Student: The target is an archaeal OB domain-containing protein: MYEDTKRKLEENEGNTISIVGIISSIIWQHMLIHDDRHPEINYIDLENGFQLVVYTDKEINCEDEIEIIGKVIKVKGSKNPRSKLSDEYCEFQLIADSWKCI

The starting binder is a nanobody, numbered sequentially like the target: EVQLLESGGGEVQPGGSLRLSCAASGFTFSSYHMSWYRQAPGKQREWVSTINGIGRTSYAESVKGRFTISRDNAKNTLYLQMSSLRAEDTAVYYCATPFNWGLPSTDEAAYDYWGQGTLVTVKP

Backbone model:
């Protein structure tokens, strides 16, 4: 399940996709970028426990599910020698073109 | 070397306020989420609040509306403003930083470095 979501994002790097999720009340440790046009960082819980970072131009204020259409980006980090876990890390995130409450 | 040092603890009456600080050094402070945890006597350490590098926050239900986490990235300092304090808020408060990726902020395994703690006592 988590691997299926990861594969969908990997197969669509640079492409625009649609996802559905909810605003998370719990922040996970994510690598973040700065994007002047999309300064709001939203943590979106997807089905089956995967959390996606989504950048928007303004804060999402939906109480329930949110459909988000956006471009998949890959964010890379160097190995962190202070981490007790794995070496280099990368993750896929979304720069939103639009979103709507459903 | 990563160092985290809490301060600002003390005794307070119920309904009172305190502001905790955590001075951080030895890493690029603005790049990492910072969290407060607390441990009451005889209890397991529990998550209180998390703030990301640009100021987005998350709170445990037990403190939502009473506590405010903030950070000053220019000063490498994390804060916890506590208001409407209750006896059950009595605990040693720790700041912590996760260098592990892909884990929830509520999972202690995410955190590689912890401060020594500062005691908050809410009197009867």
């Amino acid at each position: 399940m988590y691997e299926d979501t990861k594969r969908k994002l990997e197969e669509n790097e640079g492409n625009t996709i649609s996802i559905v999720g909810i605003i998370s009340s719990i922040i996970w440790q994510h690598m973040l970028i700065h994007d002047d046009r999309h300064p709001e960082i939203n943590y979106i819980d997807l089905e089956n426990g995967f959390q996606l970072v989504v950048y928007t131009d303004k804060e999402i204020n939906c109480e329930d599910e949110i459909e988000i259409i956006g471009k998949v980006i890959k964010v890379k980090g160097s190995k962190n020698p202070r981490s007790k876990l794995s070496d280099e890390y990368c993750e896929f995130q979304l720069i939103a073109d639009s979103w709507k409450c459903i | 070397e990563v160092q985290l040092l809490e301060s600002g603890g003390g005794e307070v009456q119920p309904g009172g306020s305190l502001r905790l600080s955590c001075a951080a050094s030895g890493f690029t402070f603005s790049s990492y989420h910072m969290s407060w945890y607390r441990q009451a006597p005889g209890k397991q350490r529990e998550w209180v609040s998390t703030i990301n590098g640009i100021g987005r926050t998350s709170y445990a239900e037990s403190v939502k509306g009473r506590f405010t986490i903030s950070r000053d990235n220019a000063k490498n300092t994390l804060y916890l403003q506590m208001s409407s304090l209750r006896a059950e808020d009595t605990a040693v408060y720790y700041c912590a930083t996760p260098f592990n990726w892909g884990l929830p902020s509520t999972d202690e395994a995410a955190y590689d470095y912890w401060g020594q703690g500062t005691l908050v006592t809410v009197k009867p």

Where do they meet?

Tutor: Mainly along the target loop from Ser25 to Met31, which all three of the binder's CDR loops touch. CDR2 also reaches target strand residues Ile41 and Tyr43, while CDR1 and CDR3 meet the target stretch from Asn80 to Leu85. All structures and binding changes here are computed, and none has been checked by measurement.

Student: What do the swaps H33S and G102I do?

Tutor: They are predicted to impair binding. In CDR1, His33 lies against target Ile27 and hydrogen-bonds to Trp28 and Gln29. Serine is probably too short to do the same, and isoleucine may crowd binder Gly102's backbone bond to target Gln29. The variant has no reliable model, so this is inference.

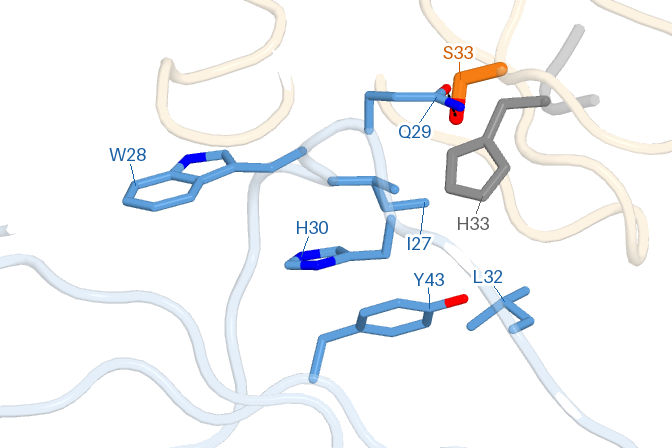
H33S beside target Ile27, Trp28 and Gln29, with the old side chain gray, the new one orange and target residues blue. These views use one predicted model apiece and draw its polar contacts as dashes; the text counts only contacts that most of the models share.

Student: What about S31Q, N100H and W101V?

Tutor: This round is predicted to be deleterious. CDR3's Trp101 spreads across target Gln29, His30, Met31 and Tyr89, a surface valine could hardly cover. Binder Asn100 bonds to the target backbone at Lys84 and Leu85, whereas binder Ser31 only grazes the target. The new contacts are uncertain.

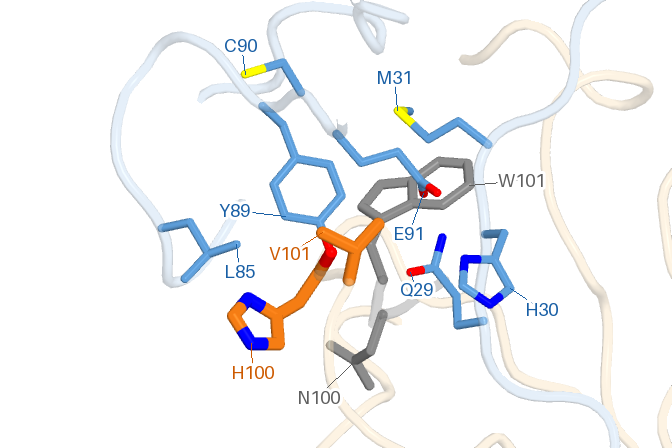
W101V and N100H near target His30, Met31, Leu85 and Tyr89.

Student: And S58R, T106M and D112W?

Tutor: Binding is predicted to be impaired. Binder Ser58 and Asp112 hydrogen-bond to the target backbone at Ser25 and Lys84 respectively, and binder Thr106 rests on target Ile26. All three replacements are bulkier and may not fit, though their placement is unresolved.

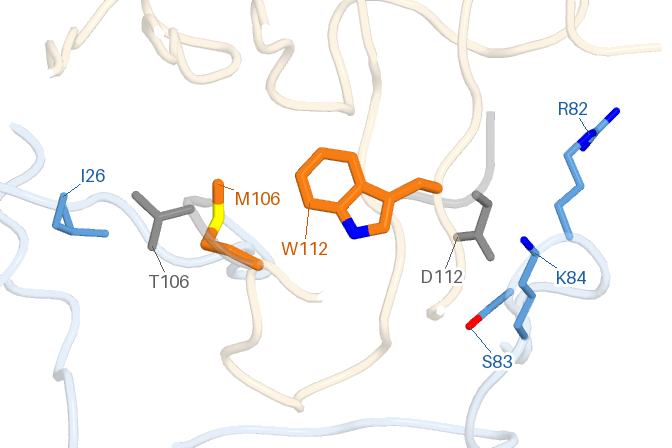
D112W and T106M laid onto the earlier pose, near target Ile26 and Lys84.

Student: How do R56N and W101V fare?

Tutor: The pair is predicted to be deleterious. CDR2's Arg56 lies along target Tyr43 and bonds to the backbone of Ile41. Asparagine probably lacks that reach, and valine again removes the broad indole ring. No dependable structure shows which matters more.

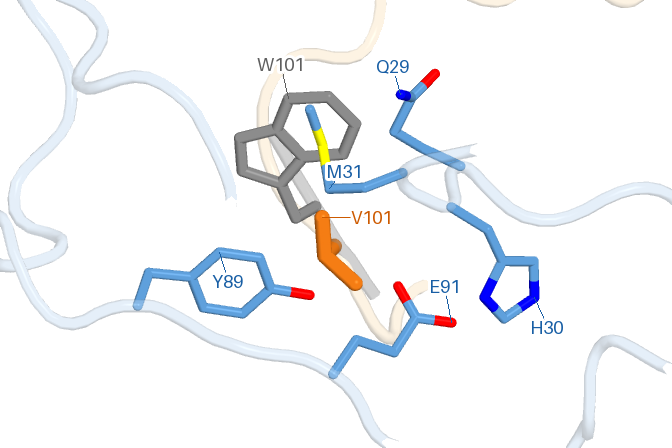
W101V among target Gln29, His30, Met31 and Tyr89.

Student: What about F99S, P104D and S105A?

Tutor: These CDR3 swaps are predicted to impair binding. Phe99 touches target Arg82 and Ser83, binder Pro104 sits against target Trp28, and binder Ser105's hydroxyl bonds to target Ile27's backbone. Losing two rings and that hydroxyl plausibly loosens the loop, but the variant cannot be placed reliably.

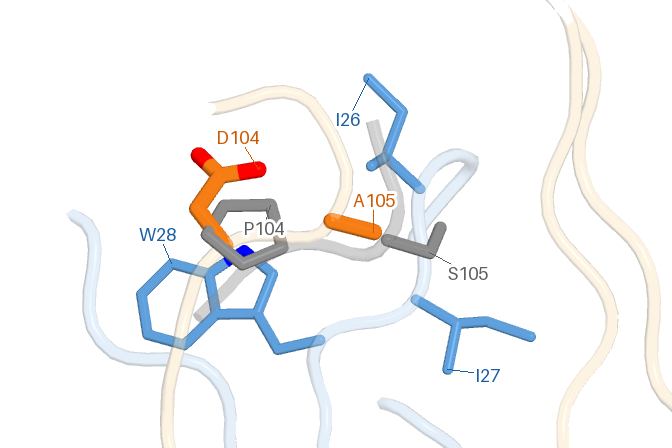
S105A and P104D beside target Ile26, Ile27 and Trp28.

Student: And F99I, W101P and G102I?

Tutor: Their effect is predicted to be deleterious. CDR3 loses two aromatic contact residues, while proline and isoleucine restrict a backbone that bonds to target Gln29. The loop may change shape, although no trustworthy model shows how.

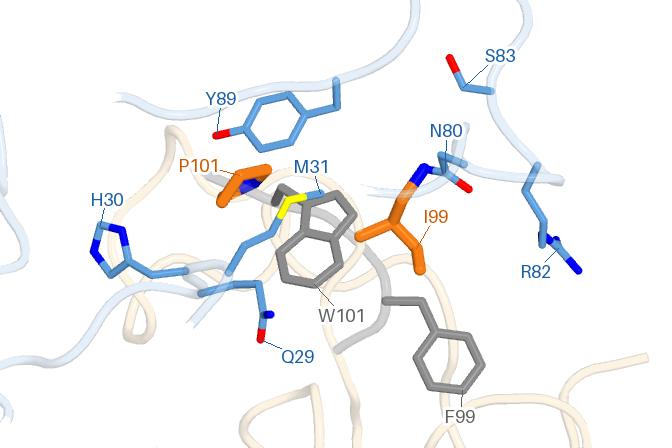
W101P and F99I near target Gln29, Met31, Arg82 and Tyr89.

Student: What happens with Y32L and R56Y?

Tutor: They are predicted to impair binding. Leucine cannot make CDR1 Tyr32's hydrogen bond to target Asn80, and a rigid tyrosine may miss the bond that binder Arg56 gives target Ile41. The resulting arrangement is unclear.

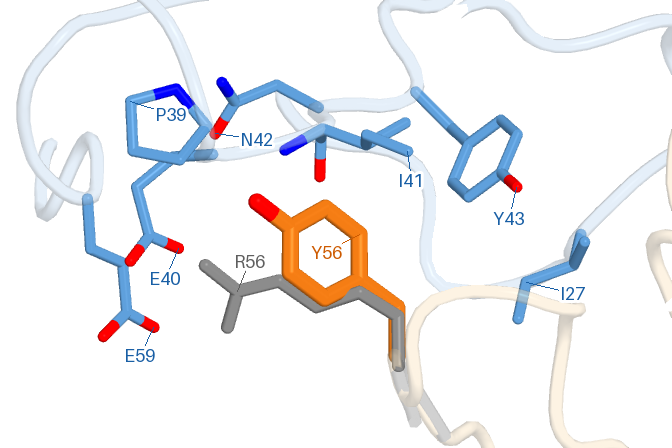
R56Y laid onto the earlier pose, near target Ile41 and Tyr43.

Student: And G26W with S58N?

Tutor: This is predicted to be deleterious, so the start remains the running best. CDR1's Gly26 bonds through its backbone to target Arg82, perhaps in a shape tryptophan tolerates poorly. Asparagine may be too long to copy binder Ser58's bond to target Ser25. Neither idea has a reliable variant structure behind it.

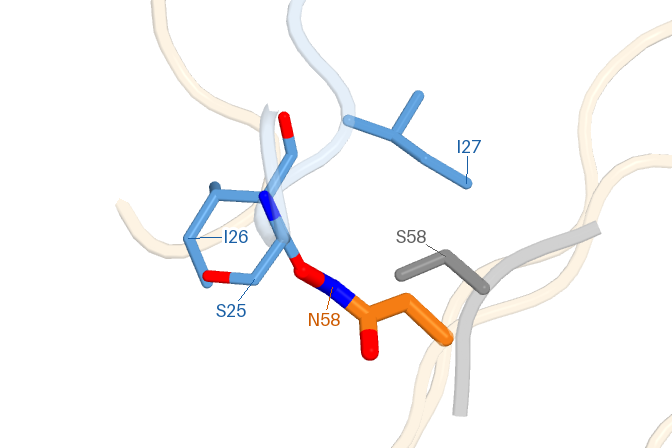
S58N beside target Ser25, Ile26 and Ile27.

Student: What about H33Q and S105P?

Tutor: The pair is predicted to improve binding and becomes the running best. Binder Pro105 gives up serine's hydrogen bonds to target Ile27 but nestles against Ile26, Ile27 and Trp28. Its nonpolar ring plausibly suits that greasy patch and steadies CDR3. Binder Gln33 loses histidine's side-chain hydrogen bonds, yet lies against target Trp28 and Gln29 and keeps the backbone bond to Gln29.

Elsewhere, binder Ile54 shifts from target Ile41 to Leu32, binder Ser58 gains a bond to target Ile27's backbone, and binder Gly26 and Thr50 lose contacts. Neither swap can take the credit alone.

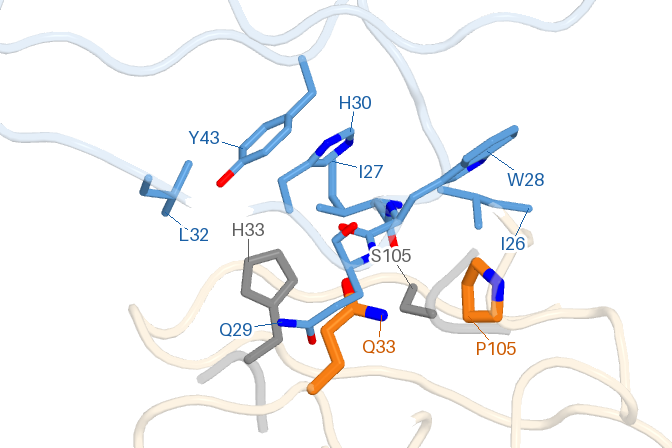
H33Q and S105P along target Ile26, Ile27, Trp28 and Gln29.

Student: From there, what do P105A and A109L do?

Tutor: They are predicted to be strongly deleterious. Alanine removes the ring that meets target Ile26 through Trp28, while binder Ala109 has no steady contact to lose. That suggests the proline matters, but with no dependable pose, harm from the leucine remains possible.

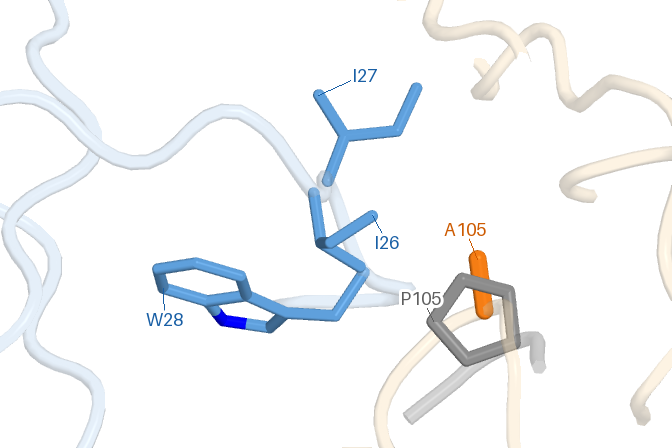
P105A beside target Ile26, Ile27 and Trp28.

Student: And P104D with P105M?

Tutor: Binding is predicted to be impaired. Binder Asp104 still touches target Trp28, and binder Met105 meets target Trp28 and Gln29 but leaves both isoleucines. CDR3 gains contacts with target Gln29 and Asn80, apparently too little to offset the lost nonpolar packing and rigidity.

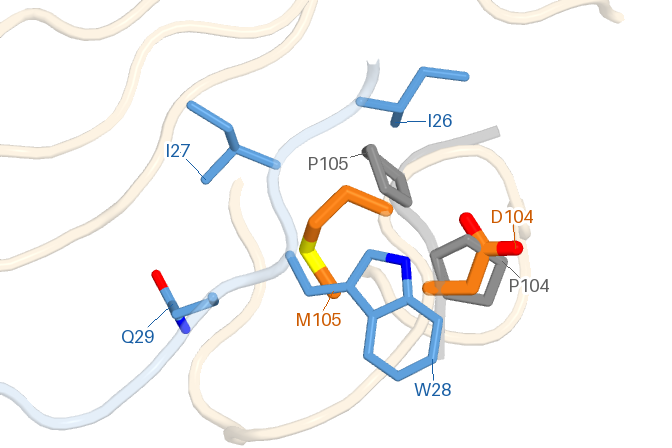
P105M and P104D near target Ile26, Ile27, Trp28 and Gln29.

Student: How do S31I, Q33L and F99Y fare?

Tutor: They are predicted to be strongly beneficial, and all three join the running best. Binder Ile31 and Leu33 keep their predecessors' backbone bonds to target Gln29, and Leu33 meets target Trp28 and Gln29 as glutamine does. Leucine may suit the aromatic ring better, but these unchanged contacts don't explain the gain.

Where binder Phe99 only brushes target Asn80, Tyr99 bonds through its backbone to target Lys79. Binder Tyr32 gains a bond to that lysine's backbone, and binder Asn52 and Pro98 settle against target Ile27 and Gln29 respectively. The benefit may come from this wider adjustment.

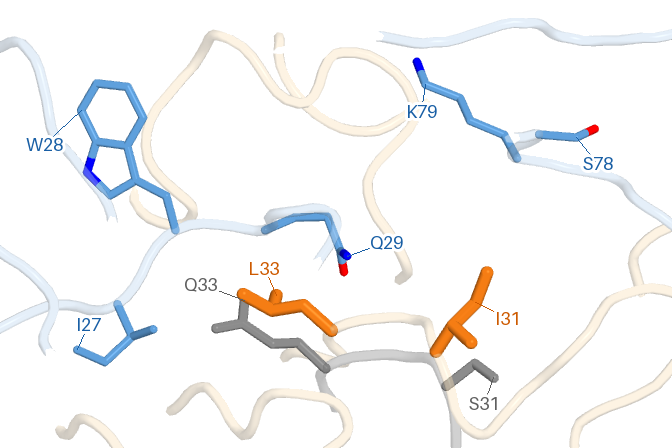
Q33L and S31I near target Trp28, Gln29 and Lys79.

Student: What about Y32D, W101T and P105D?

Tutor: This round is predicted to impair binding severely. It removes the binder's rings facing target Lys79, the Met31 and Tyr89 surface, and the Ile26 to Trp28 patch. The complex is unresolved, but small polar groups probably cover these poorly, and burying charge is costly.

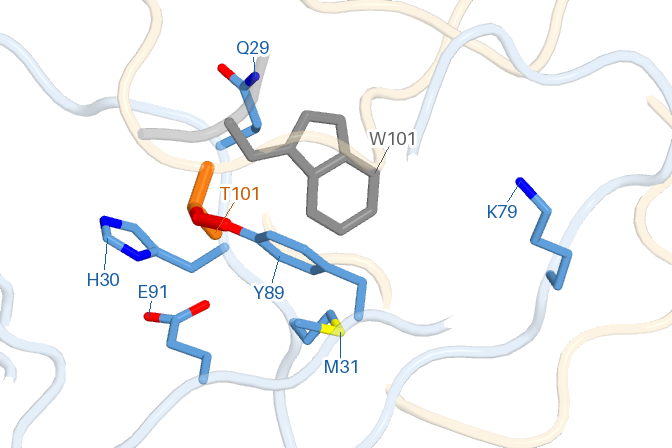
W101T among target His30, Met31, Lys79 and Tyr89.

Student: And I31Y with Y99F?

Tutor: They are predicted to be deleterious. Binder Tyr31 keeps the backbone bond to target Gln29, but binder Phe99 trades the bond to target Lys79 for contact with Asn80 and Ser83. Binder Tyr32 also loses its bond to that lysine, and binder Pro98 leaves target Gln29. Since Tyr99 bonds through its backbone, any role for its hydroxyl is probably indirect, and I31Y may contribute.

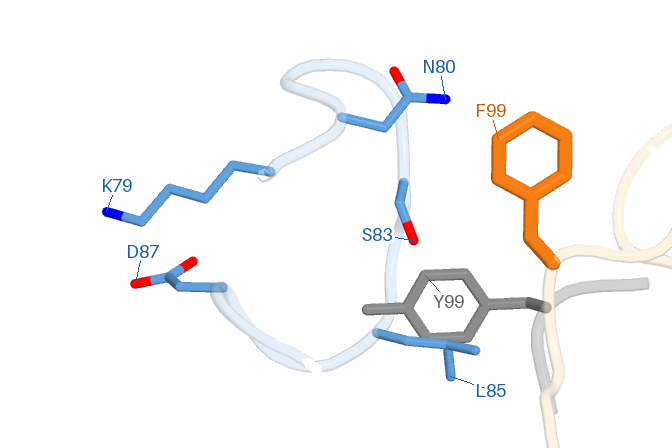
Y99F near target Lys79, Asn80 and Ser83.

Student: What do R56V, P104V and P105Y do?

Tutor: Their effect is predicted to be strongly deleterious. Valine cannot supply arginine's bond to target Ile41, and replacing both CDR3 prolines may spoil the fit around target Trp28. Where the new side chains sit is uncertain.

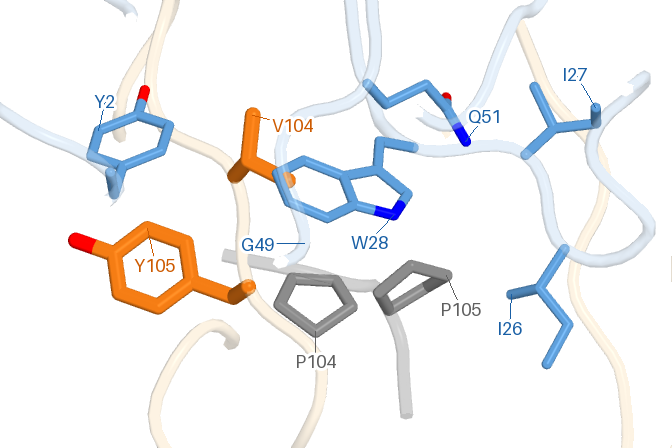
P105Y and P104V laid onto the earlier pose, near target Ile26, Ile27 and Trp28.

Student: And R56K, G102A and L103V?

Tutor: They are predicted to impair binding. Binder Lys56 stays against target Tyr43 but loses the bond to Ile41. Binder Ala102 and Val103 gain backbone bonds to target Gln29, yet binder Ile31 and Tyr32 lose their hydrogen bonds, and binder Asn52 leaves target Ile27. CDR3's gain seems to cost the other loops.

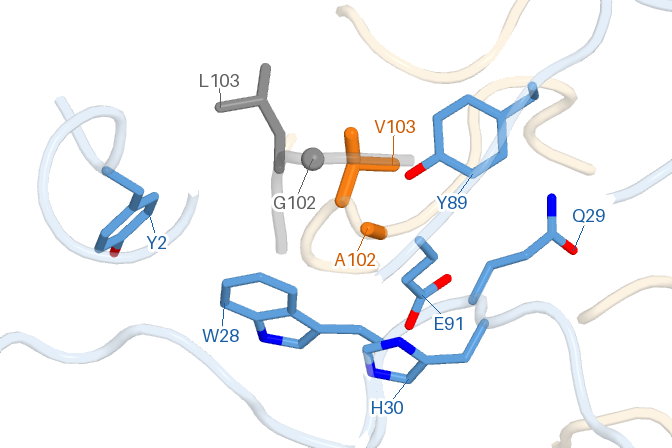
G102A and L103V near target Tyr2, Trp28 and Gln29.

Student: Which design ranks highest, and what does this target want?

Tutor: The one carrying S31I, H33L, F99Y and S105P is predicted to bind far better than the start, with moderate confidence in its interface: EVQLLESGGGEVQPGGSLRLSCAASGFTFSIYLMSWYRQAPGKQREWVSTINGIGRTSYAESVKGRFTISRDNAKNTLYLQMSSLRAEDTAVYYCATPYNWGLPPTDEAAYDYWGQGTLVTVKP

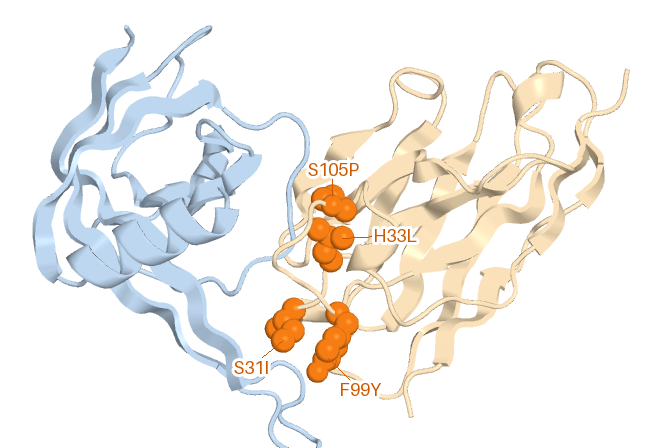
The whole complex, with the target pale blue, the binder pale orange and side chains that differ from the start as orange spheres.

Tutor: The predictions favor nonpolar cover for the target loop from Ile26 to Met31: binder prolines at 104 and 105, leucine at 33 and a broad tryptophan at 101. Around that core, they favor binder tyrosines at 32 and 99 beside target Lys79, a long arginine at binder 56 reaching target Ile41, and a small hydroxyl at binder 58. Binder Ile31 bonds through its backbone, so its side-chain preference is less clear. They disfavor shrinking Trp101, replacing Arg56, enlarging Ser58, or putting charge or bulk in place of the prolines. Every round combines swaps, so each single-position preference remains an inference.